Researcher: The target is an acylphosphatase from the Bacteroidota/Chlorobiota group: MDELARAEFIVMGHVQGVGFRYFVYQNAVMLNLKGYVSNLMNGNVQVVVEGPKDAIEQLRKKLNQGPLHSYVQSIEFTYLDYKNEFDGFSIK

The starting antibody Fv, numbered sequentially along each chain, is: VH: QVQLLQSGAELVRPGSSVKISCKASGYTFTDYLMHWVKQRPGQGLEWIGQINPGNGNTHYNGNFRDKATLTADKSSSTAYMHLSSLTSEDSAVYFCARFPSGKTPEFYWGQGTLVTVSA VL: DIQMTQSPASLSVSVGETVTITCRASENIDNDLIWYQQKQGKSPQLLVYAASYLADGVPSRFSGSGSGTQYSLKINSLQSEDFGSYYCQHLSSPPFTFGAGTKLEIK

Computed backbone of the complex, before any changes:
Amino acid sequence: MDELARAEFIVMGHVQGVGFRYFVYQNAVMLNLKGYVSNLMNGNVQVVVEGPKDAIEQLRKKLNQGPLHSYVQSIEFTYLDYKNEFDGFSIK
Amino acid sequence: QVQLLQSGAELVRPGSSVKISCKASGYTFTDYLMHWVKQRPGQGLEWIGQINPGNGNTHYNGNFRDKATLTADKSSSTAYMHLSSLTSEDSAVYFCARFPSGKTPEFYWGQGTLVTVSA
Amino acid sequence: DIQMTQSPASLSVSVGETVTITCRASENIDNDLIWYQQKQGKSPQLLVYAASYLADGVPSRFSGSGSGTQYSLKINSLQSEDFGSYYCQHLSSPPFTFGAGTKLEIK
Repeated sequence: MDELARAEFIVMGHVQGVGFRYFVYQNAVMLNLKGYVSNLMNGNVQVVVEGPKDAIEQLRKKLNQGPLHSYVQSIEFTYLDYKNEFDGFSIK
Repeated sequence: QVQLLQSGAELVRPGSSVKISCKASGYTFTDYLMHWVKQRPGQGLEWIGQINPGNGNTHYNGNFRDKATLTADKSSSTAYMHLSSLTSEDSAVYFCARFPSGKTPEFYWGQGTLVTVSA
Repeated sequence: DIQMTQSPASLSVSVGETVTITCRASENIDNDLIWYQQKQGKSPQLLVYAASYLADGVPSRFSGSGSGTQYSLKINSLQSEDFGSYYCQHLSSPPFTFGAGTKLEIK
């Protein structure tokens, strides 16, 4: 199940100002995923990733945990068409 | 308990190279990024770069791209930093560190390795 | 690259006084800020993470605050064991740079 995929996560809850972007960055880099994480103006966190589908699913599990002072109320997860758009993983 | 144990002090000549080790214990070595930090005497801290010990991928501070090379040996749970073409500017204490990736804000630092570059 | 401007560079103060150390980031780091204490000859020790949360075992006389580009570490009722150096570091985007440090000396 090493099919390459693209996915978007919209993470909702108390997720900004709690170290969430670094939490995503380290876990994505450890899973050899490419893409980015960004704080949205509405208080949500956006994560866009490309890589092996099984690695994306592992990241999905990690995002539900979040760092200590976060509260993840919900995650909107969407598979998208793979574009091979990214050279690495960045925090925006 | 997590421990990062670094190799001992090095006294080296200009133009030579040195390889510093950082042996990890008390956790799964390949689950966490390893970071490296430089501190010159009486100076602040500089982030050198990071390595993913599972696959060897690195990210360097641009100031260190031609100076430092990070590697990791999974079988011995040891990260390495190779410093090349040494000058007096490279005399410093070098730390390895593990930054948090899980729920808790756990930062672990090695004890530091003093490198002295002397003619 | 994000630059961290830390001030003051040094302070000489008495036990019992209140100290404030500041770090300014060159761009918004959205509370991805760490404060460390470093004793001479030792590795850095975590004081504050995510700008305002105290690490386990850190005395309540320490507090962190700030948002956006402006952050502070406050030490109330300074104790003799608080001397040493203090550094901020951001974890917003690599390179994960540090402030230049503040050396705190006890009179």

Modeller: Every structure and binding outcome here is a prediction from modelling, not a measurement.

Researcher: Take L:Asn31Gly, in CDR-L1 (H: and L: mark the antibody's chains; unprefixed residues are the target's). The asparagine rests against Gly17. Is binding predicted to be better or worse than in the starting design?

Modeller: Neither; predicted binding is about equal. Glycine keeps no steady contact, so the touch on this target loop probably contributes little. The starting design remains the running best.

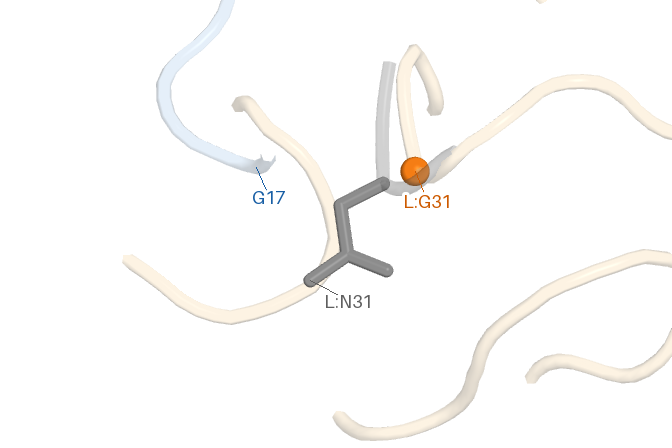
L:Asn31Gly beside Gly17, with the old side chain gray, the new one orange and the target blue. Dashes in these pictures mark polar contacts in a single prediction; the text goes by what most predictions agree on, which may be fewer bonds.

Researcher: The backbone of nearby L:Ile29 hydrogen-bonds to Arg21. What does L:Ile29Glu do to predicted affinity?

Modeller: Nothing meaningful. The glutamate only grazes Arg21, and L:Asp32 loses its salt bridge to that arginine. Meanwhile L:Asp30 bonds to the Gly17 backbone and L:Asp32 meets Gly19, so gains and losses may cancel.

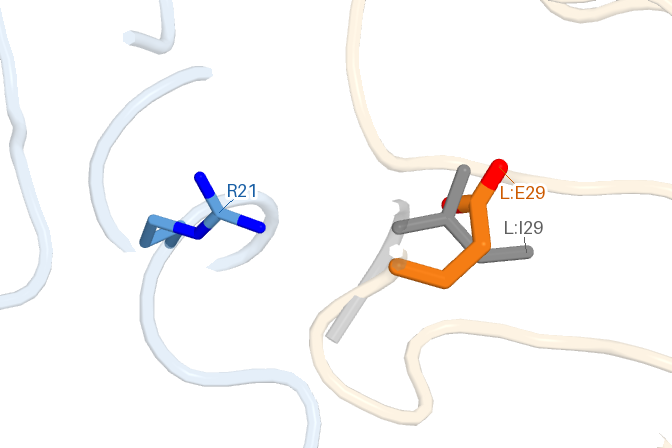
L:Ile29Glu and the target's Arg21.

Researcher: H:Phe99, in CDR-H3, lies against Tyr22. My colleague expects H:Phe99Leu to bind more poorly than the running best. Do you?

Modeller: Yes, the prediction agrees. Leucine hardly reaches Tyr22 or Gln26, and H:Leu33, H:Gln50 and H:Ser101 lose contacts along the same target helix. A broad aromatic ring probably fills this space better.

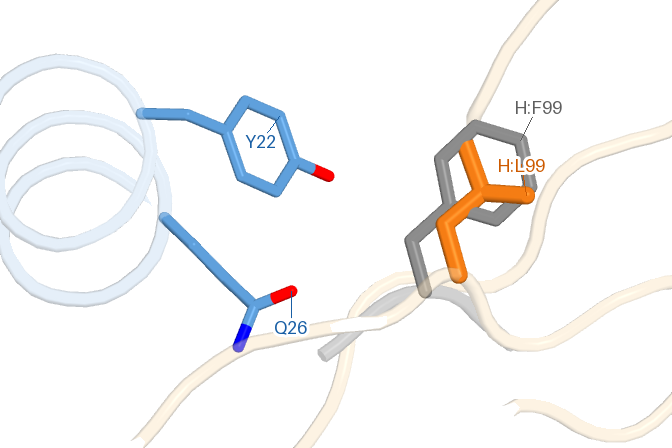
H:Phe99Leu with Tyr22 and Gln26.

Researcher: H:Lys103, also in CDR-H3, hydrogen-bonds to the Gln65 backbone and pairs backbone to backbone with Leu68. I only have budget for improvements. Does H:Lys103Gln qualify?

Modeller: It doesn't; predicted binding is flat. Glutamine lies against Gln65 and bonds to the backbones of Gln65 and Gly66. A neutral hydrogen-bond donor seems to serve as well as a charged one.

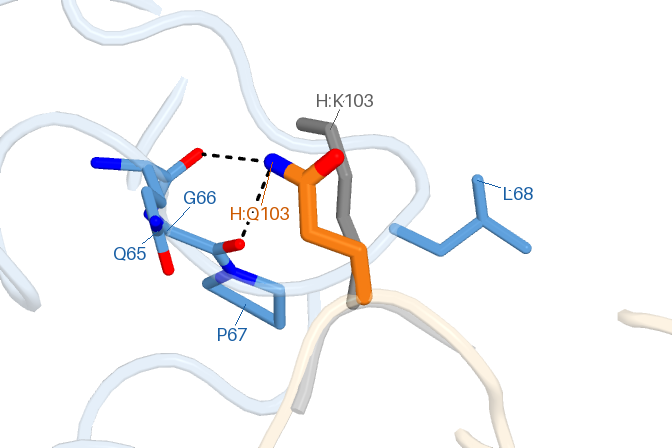
H:Lys103Gln with Gln65, Gly66, Pro67 and Leu68.

Researcher: H:Asp31, in CDR-H1, just brushes Met30. Would one anticipate weaker binding from H:Asp31Glu?

Modeller: No, comparable binding is anticipated. The longer acid still only brushes Met30, and a carboxylate has little to offer a methionine.

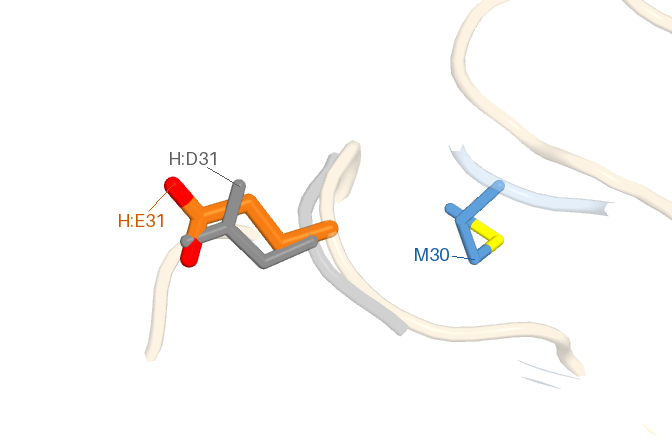
H:Asp31Glu near Met30.

Researcher: H:Asn52, in CDR-H2, bonds to the Val29 backbone and touches Met30. Does H:Asn52Met leave binding better or worse?

Modeller: Far better, by prediction, and it becomes the running best. Methionine gives up the hydrogen bond and settles against Val29 and Met30. H:Leu33 trades those residues for Tyr22, Tyr25 and a backbone bond to Gln26, while H:Ser101 loses some packing there. A flexible, nonpolar side chain probably suits this greasy end of the helix better than an amide.

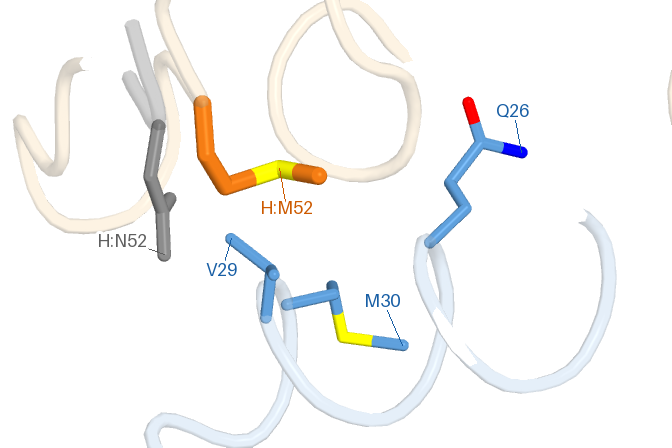
H:Asn52Met with Gln26, Val29 and Met30.

Researcher: In that design H:Asn55, on the same loop, bonds to the backbones of Val29 and Met30. What does H:Asn55Asp do to affinity?

Modeller: It lowers predicted affinity sharply. Aspartate loses those bonds and only skims Asn32, and H:Leu33 loses its Tyr22 contact and Gln26 bond. Asparagine probably donates hydrogen bonds to carbonyls exposed at the helix end. Aspartate has the same shape but cannot donate, and its charge would be unwelcome there.

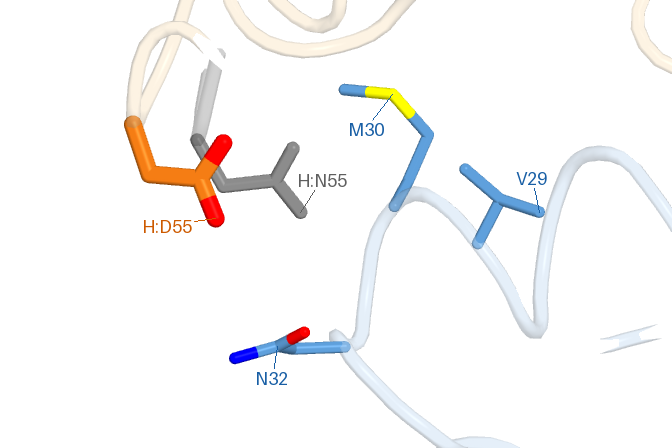
H:Asn55Asp with Val29, Met30 and Asn32.

Researcher: H:Asp31 now sits at the fringe of Gln26 and Met30. My colleague thinks H:Asp31Leu binds more poorly than the running best. Is that so?

Modeller: No, computed binding is comparable. Leucine does make proper contact with Met30, to no evident benefit. Since glutamate was also neutral, this looks like a tolerant edge position.

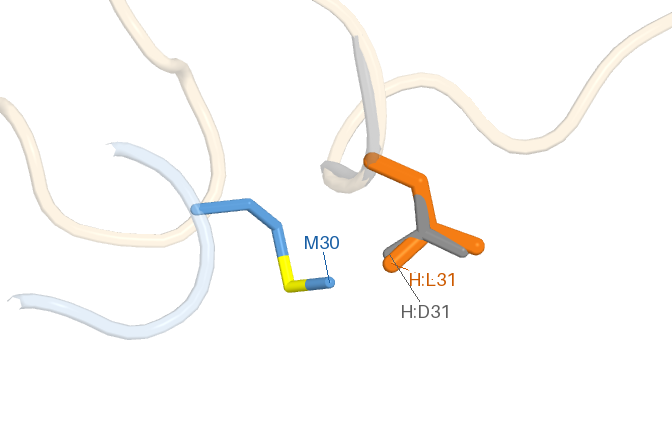
H:Asp31Leu next to Met30.

Researcher: Back to H:Asn55 and its bonds to the Val29 and Met30 backbones. Does H:Asn55Ile earn a place in my budget?

Modeller: It doesn't; predicted binding falls steeply. Isoleucine leans on Asn32 but cannot make those bonds, and H:Leu33 loses Tyr22 and Tyr25. Both an acid and a hydrophobe fare badly here, which points to the amide's ability to donate.

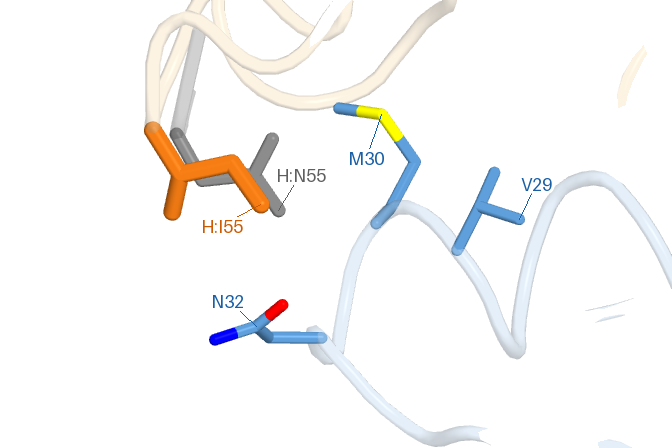
H:Asn55Ile with Val29, Met30 and Asn32.

Researcher: H:His35, at the end of CDR-H1, hydrogen-bonds to Tyr22. Would one anticipate H:His35Tyr to bind less well?

Modeller: Yes, much weaker binding is anticipated. Tyrosine keeps a bond to Tyr22 and adds packing, but H:Leu33 loses Tyr22, Tyr25 and its bond to Gln26. The larger ring may crowd its neighbour off the helix, outweighing new backbone bonds from CDR-H3.

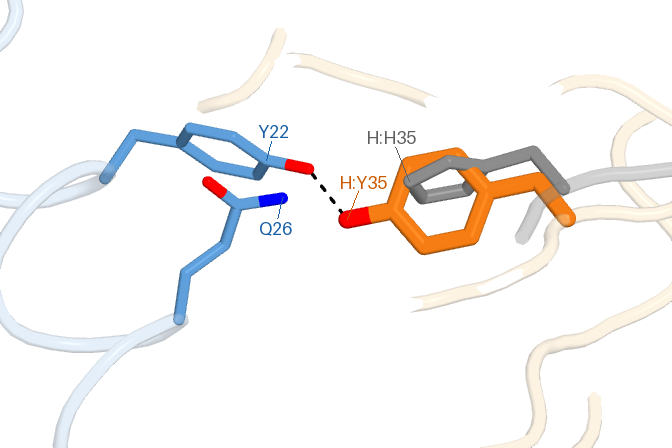
H:His35Tyr with Tyr22 and Gln26.

Researcher: H:Leu33 itself touches Tyr22, Tyr25 and Gln26, and its backbone bonds to Gln26. Is H:Leu33Phe better or worse?

Modeller: Better, in the prediction, so it joins H:Met52 in the running best. Phenylalanine keeps all of that and reaches Val29, while H:Asn55 gains packing and a hydrogen bond with Asn32. The wider nonpolar ring probably covers the helix face more fully.

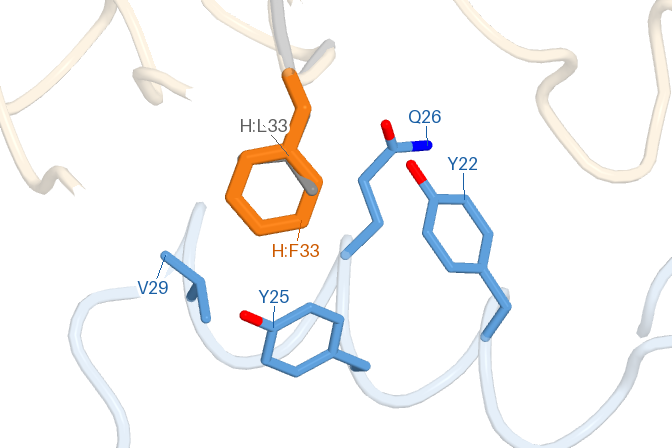
H:Leu33Phe with Tyr22, Tyr25, Gln26 and Val29.

Researcher: H:Phe99 still rests on Tyr22. What does H:Phe99Glu do to affinity?

Modeller: It is predicted to lower it. Glutamate touches and hydrogen-bonds to both Tyr22 and Gln26, but H:Phe33 loses its Tyr22 contact and Gln26 bond, and H:Tyr32 loses Gln26. Burying a charge may cost more than the new bonds repay. As with leucine, removing the ring seems to unsettle its neighbours.

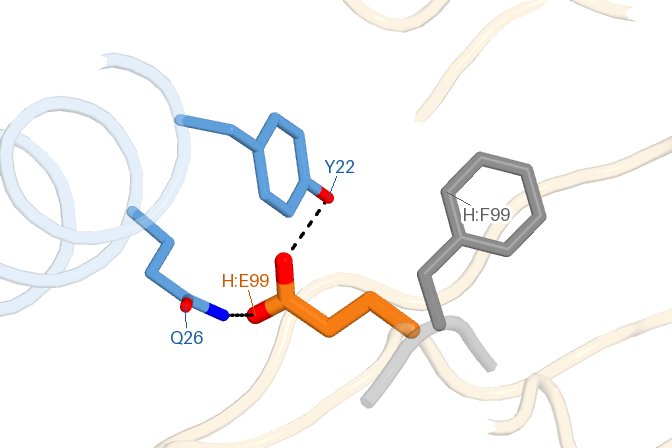
H:Phe99Glu with Tyr22 and Gln26.

Researcher: H:Tyr32, in CDR-H1, lies against Gln26. My colleague expects poorer binding from H:Tyr32Val. Your opinion?

Modeller: No, it is predicted to bind more strongly, and it becomes the running best. Valine scarcely meets Gln26, but H:Met52 now touches that residue and the H:Pro100 backbone bonds to it. H:Lys103 gains a bond to the Gly66 backbone, though H:Gly102 loses one with Leu68. The gain looks indirect: less bulk may let the surrounding loops seat better.

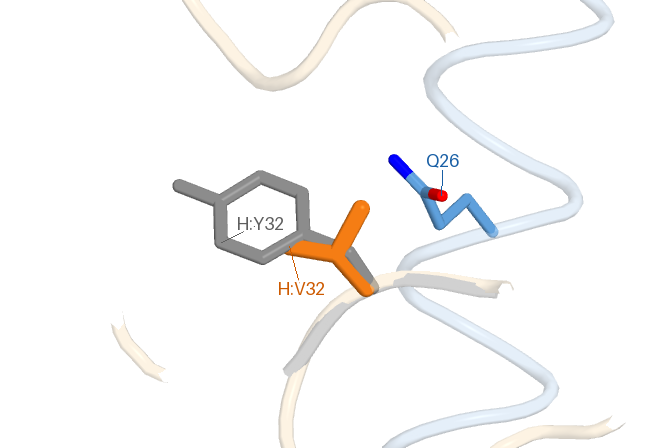
H:Tyr32Val beside Gln26.

Researcher: H:Lys103 now bonds to the Gln65 and Gly66 backbones and lies along Gly66 and Pro67. Does H:Lys103Arg qualify as an improvement?

Modeller: It doesn't; modelled binding is level. Arginine extends the backbone bonding to Pro67 but loses the packing. Lysine, glutamine and arginine are all long donors, which may be all this loop requires.

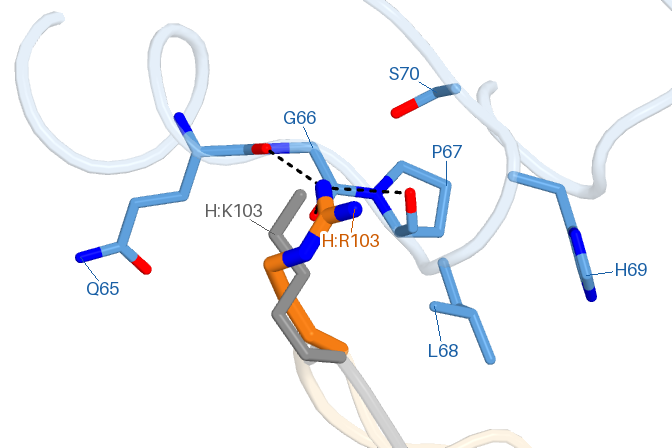
H:Lys103Arg with the target stretch from Gln65 to Ser70.

Researcher: L:Ser93, in CDR-L3, makes glancing contact with Ile91. Would one anticipate L:Ser93Tyr to bind less well?

Modeller: No, similar binding is anticipated. The ring gets no real purchase on Ile91, so its bulk appears to go unused. H:Lys103 loses its Gly66 bond and L:Ile29 its Arg21 bond, at no apparent cost.

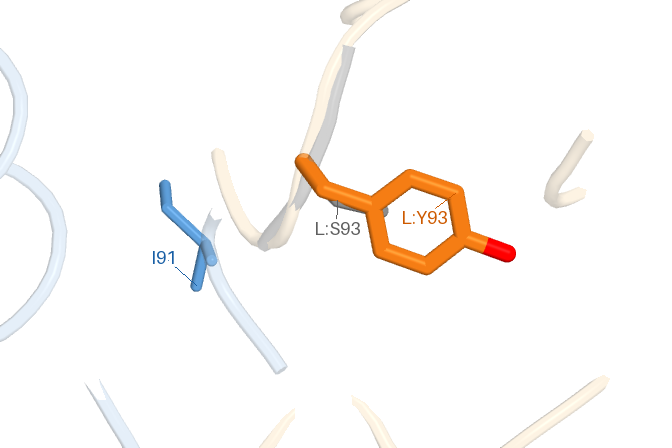
L:Ser93Tyr near Ile91.

Researcher: H:Ser101, in CDR-H3, is now only in faint contact with Gln26. Better or worse with H:Ser101Asn?

Modeller: Neither; the prediction is about equal. Asparagine hydrogen-bonds to Gln26, and H:Gly102 regains its backbone bond with Leu68. Such bonds may simply replace ones made to water.

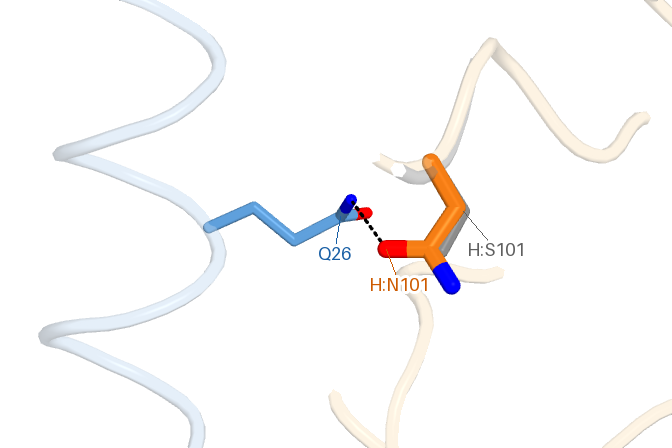
H:Ser101Asn and Gln26.

Researcher: L:Ser92, in CDR-L3, lightly touches Arg21 and Ile91. What does L:Ser92Ile do to affinity?

Modeller: It lowers predicted affinity. Isoleucine engages neither residue any better; L:Ile29 loses its Arg21 bond and H:Gly102 gains the Leu68 one. That same loss was harmless with L:Ser93Tyr, so the contacts don't explain the drop.

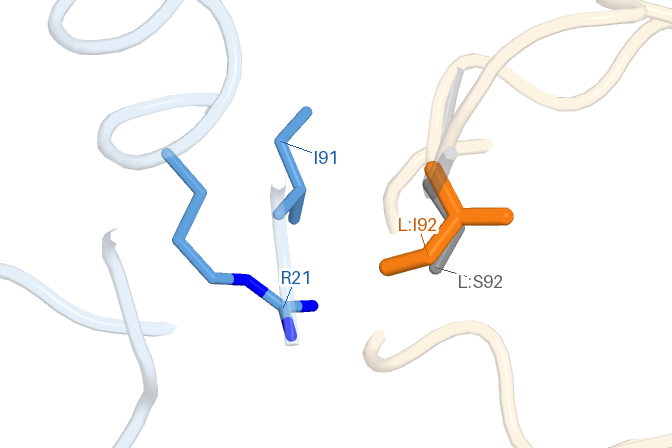
L:Ser92Ile with Arg21 and Ile91.

Researcher: H:Phe33 now covers Tyr25, Gln26 and Val29, with its backbone bonded to Gln26. My colleague thinks H:Phe33Tyr binds more poorly. Is that true?

Modeller: Yes, the predicted binding is far weaker. Tyrosine makes the same contacts, and the only loss is the H:Lys103 bond to Gly66, which hardly accounts for it. Possibly the hydroxyl is buried without a partner, in a spot where nonpolar leucine and phenylalanine both fit.

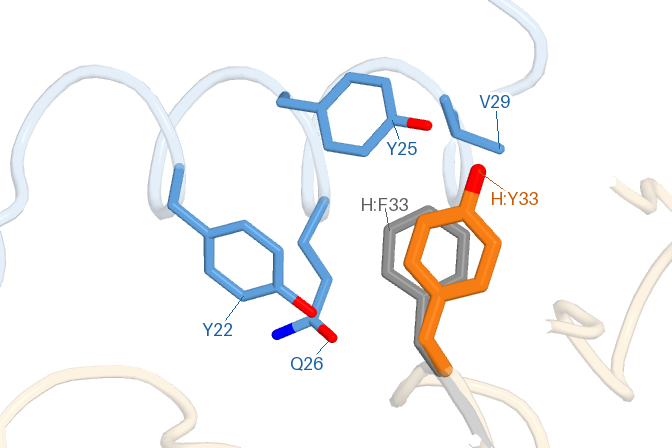
H:Phe33Tyr with Tyr22, Tyr25, Gln26 and Val29.

Researcher: Which design comes out best overall?

Modeller: H:Tyr32Val/H:Leu33Phe/H:Asn52Met, which is predicted to bind far better than the start, with a confidently modelled interface: VH: QVQLLQSGAELVRPGSSVKISCKASGYTFTDVFMHWVKQRPGQGLEWIGQIMPGNGNTHYNGNFRDKATLTADKSSSTAYMHLSSLTSEDSAVYFCARFPSGKTPEFYWGQGTLVTVSA VL: DIQMTQSPASLSVSVGETVTITCRASENIDNDLIWYQQKQGKSPQLLVYAASYLADGVPSRFSGSGSGTQYSLKINSLQSEDFGSYYCQHLSSPPFTFGAGTKLEIK

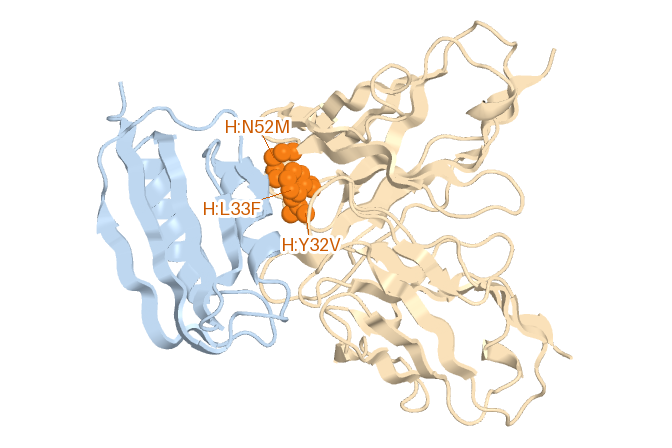
The final complex, with the target pale blue, the binder pale orange and the side chains that differ from the start as orange spheres.

Researcher: What does this target want from a binder?

Modeller: The predictions favor close, largely nonpolar coverage of the helix face from Tyr22 to Met30. That means methionine at H:52 against Val29 and Met30, phenylalanine at H:33 across Tyr25, Gln26 and Val29, and phenylalanine at H:99 on Tyr22. They also favor valine over tyrosine at H:32, the compact H:His35 bonding to Tyr22, and the amide of H:Asn55 at the helix end.

Around that core, long donors at H:103 serve about equally, while H:31, H:101, L:29, L:31 and L:93 tolerate the substitutions tried without gaining from them. In the final model, L:Asp30 and L:Asp32 pair with Arg21, L:Tyr49 and L:Tyr53 meet His69, and L:Phe96 touches Tyr22 and Tyr25, though no mutant tests those positions directly.

The predictions argue against tyrosine at H:33 or H:35, removing the ring at H:99, an acid or hydrophobe at H:55, and isoleucine at L:92. Above all, they disfavor buying a new contact at the expense of the neighbours' fit on the helix.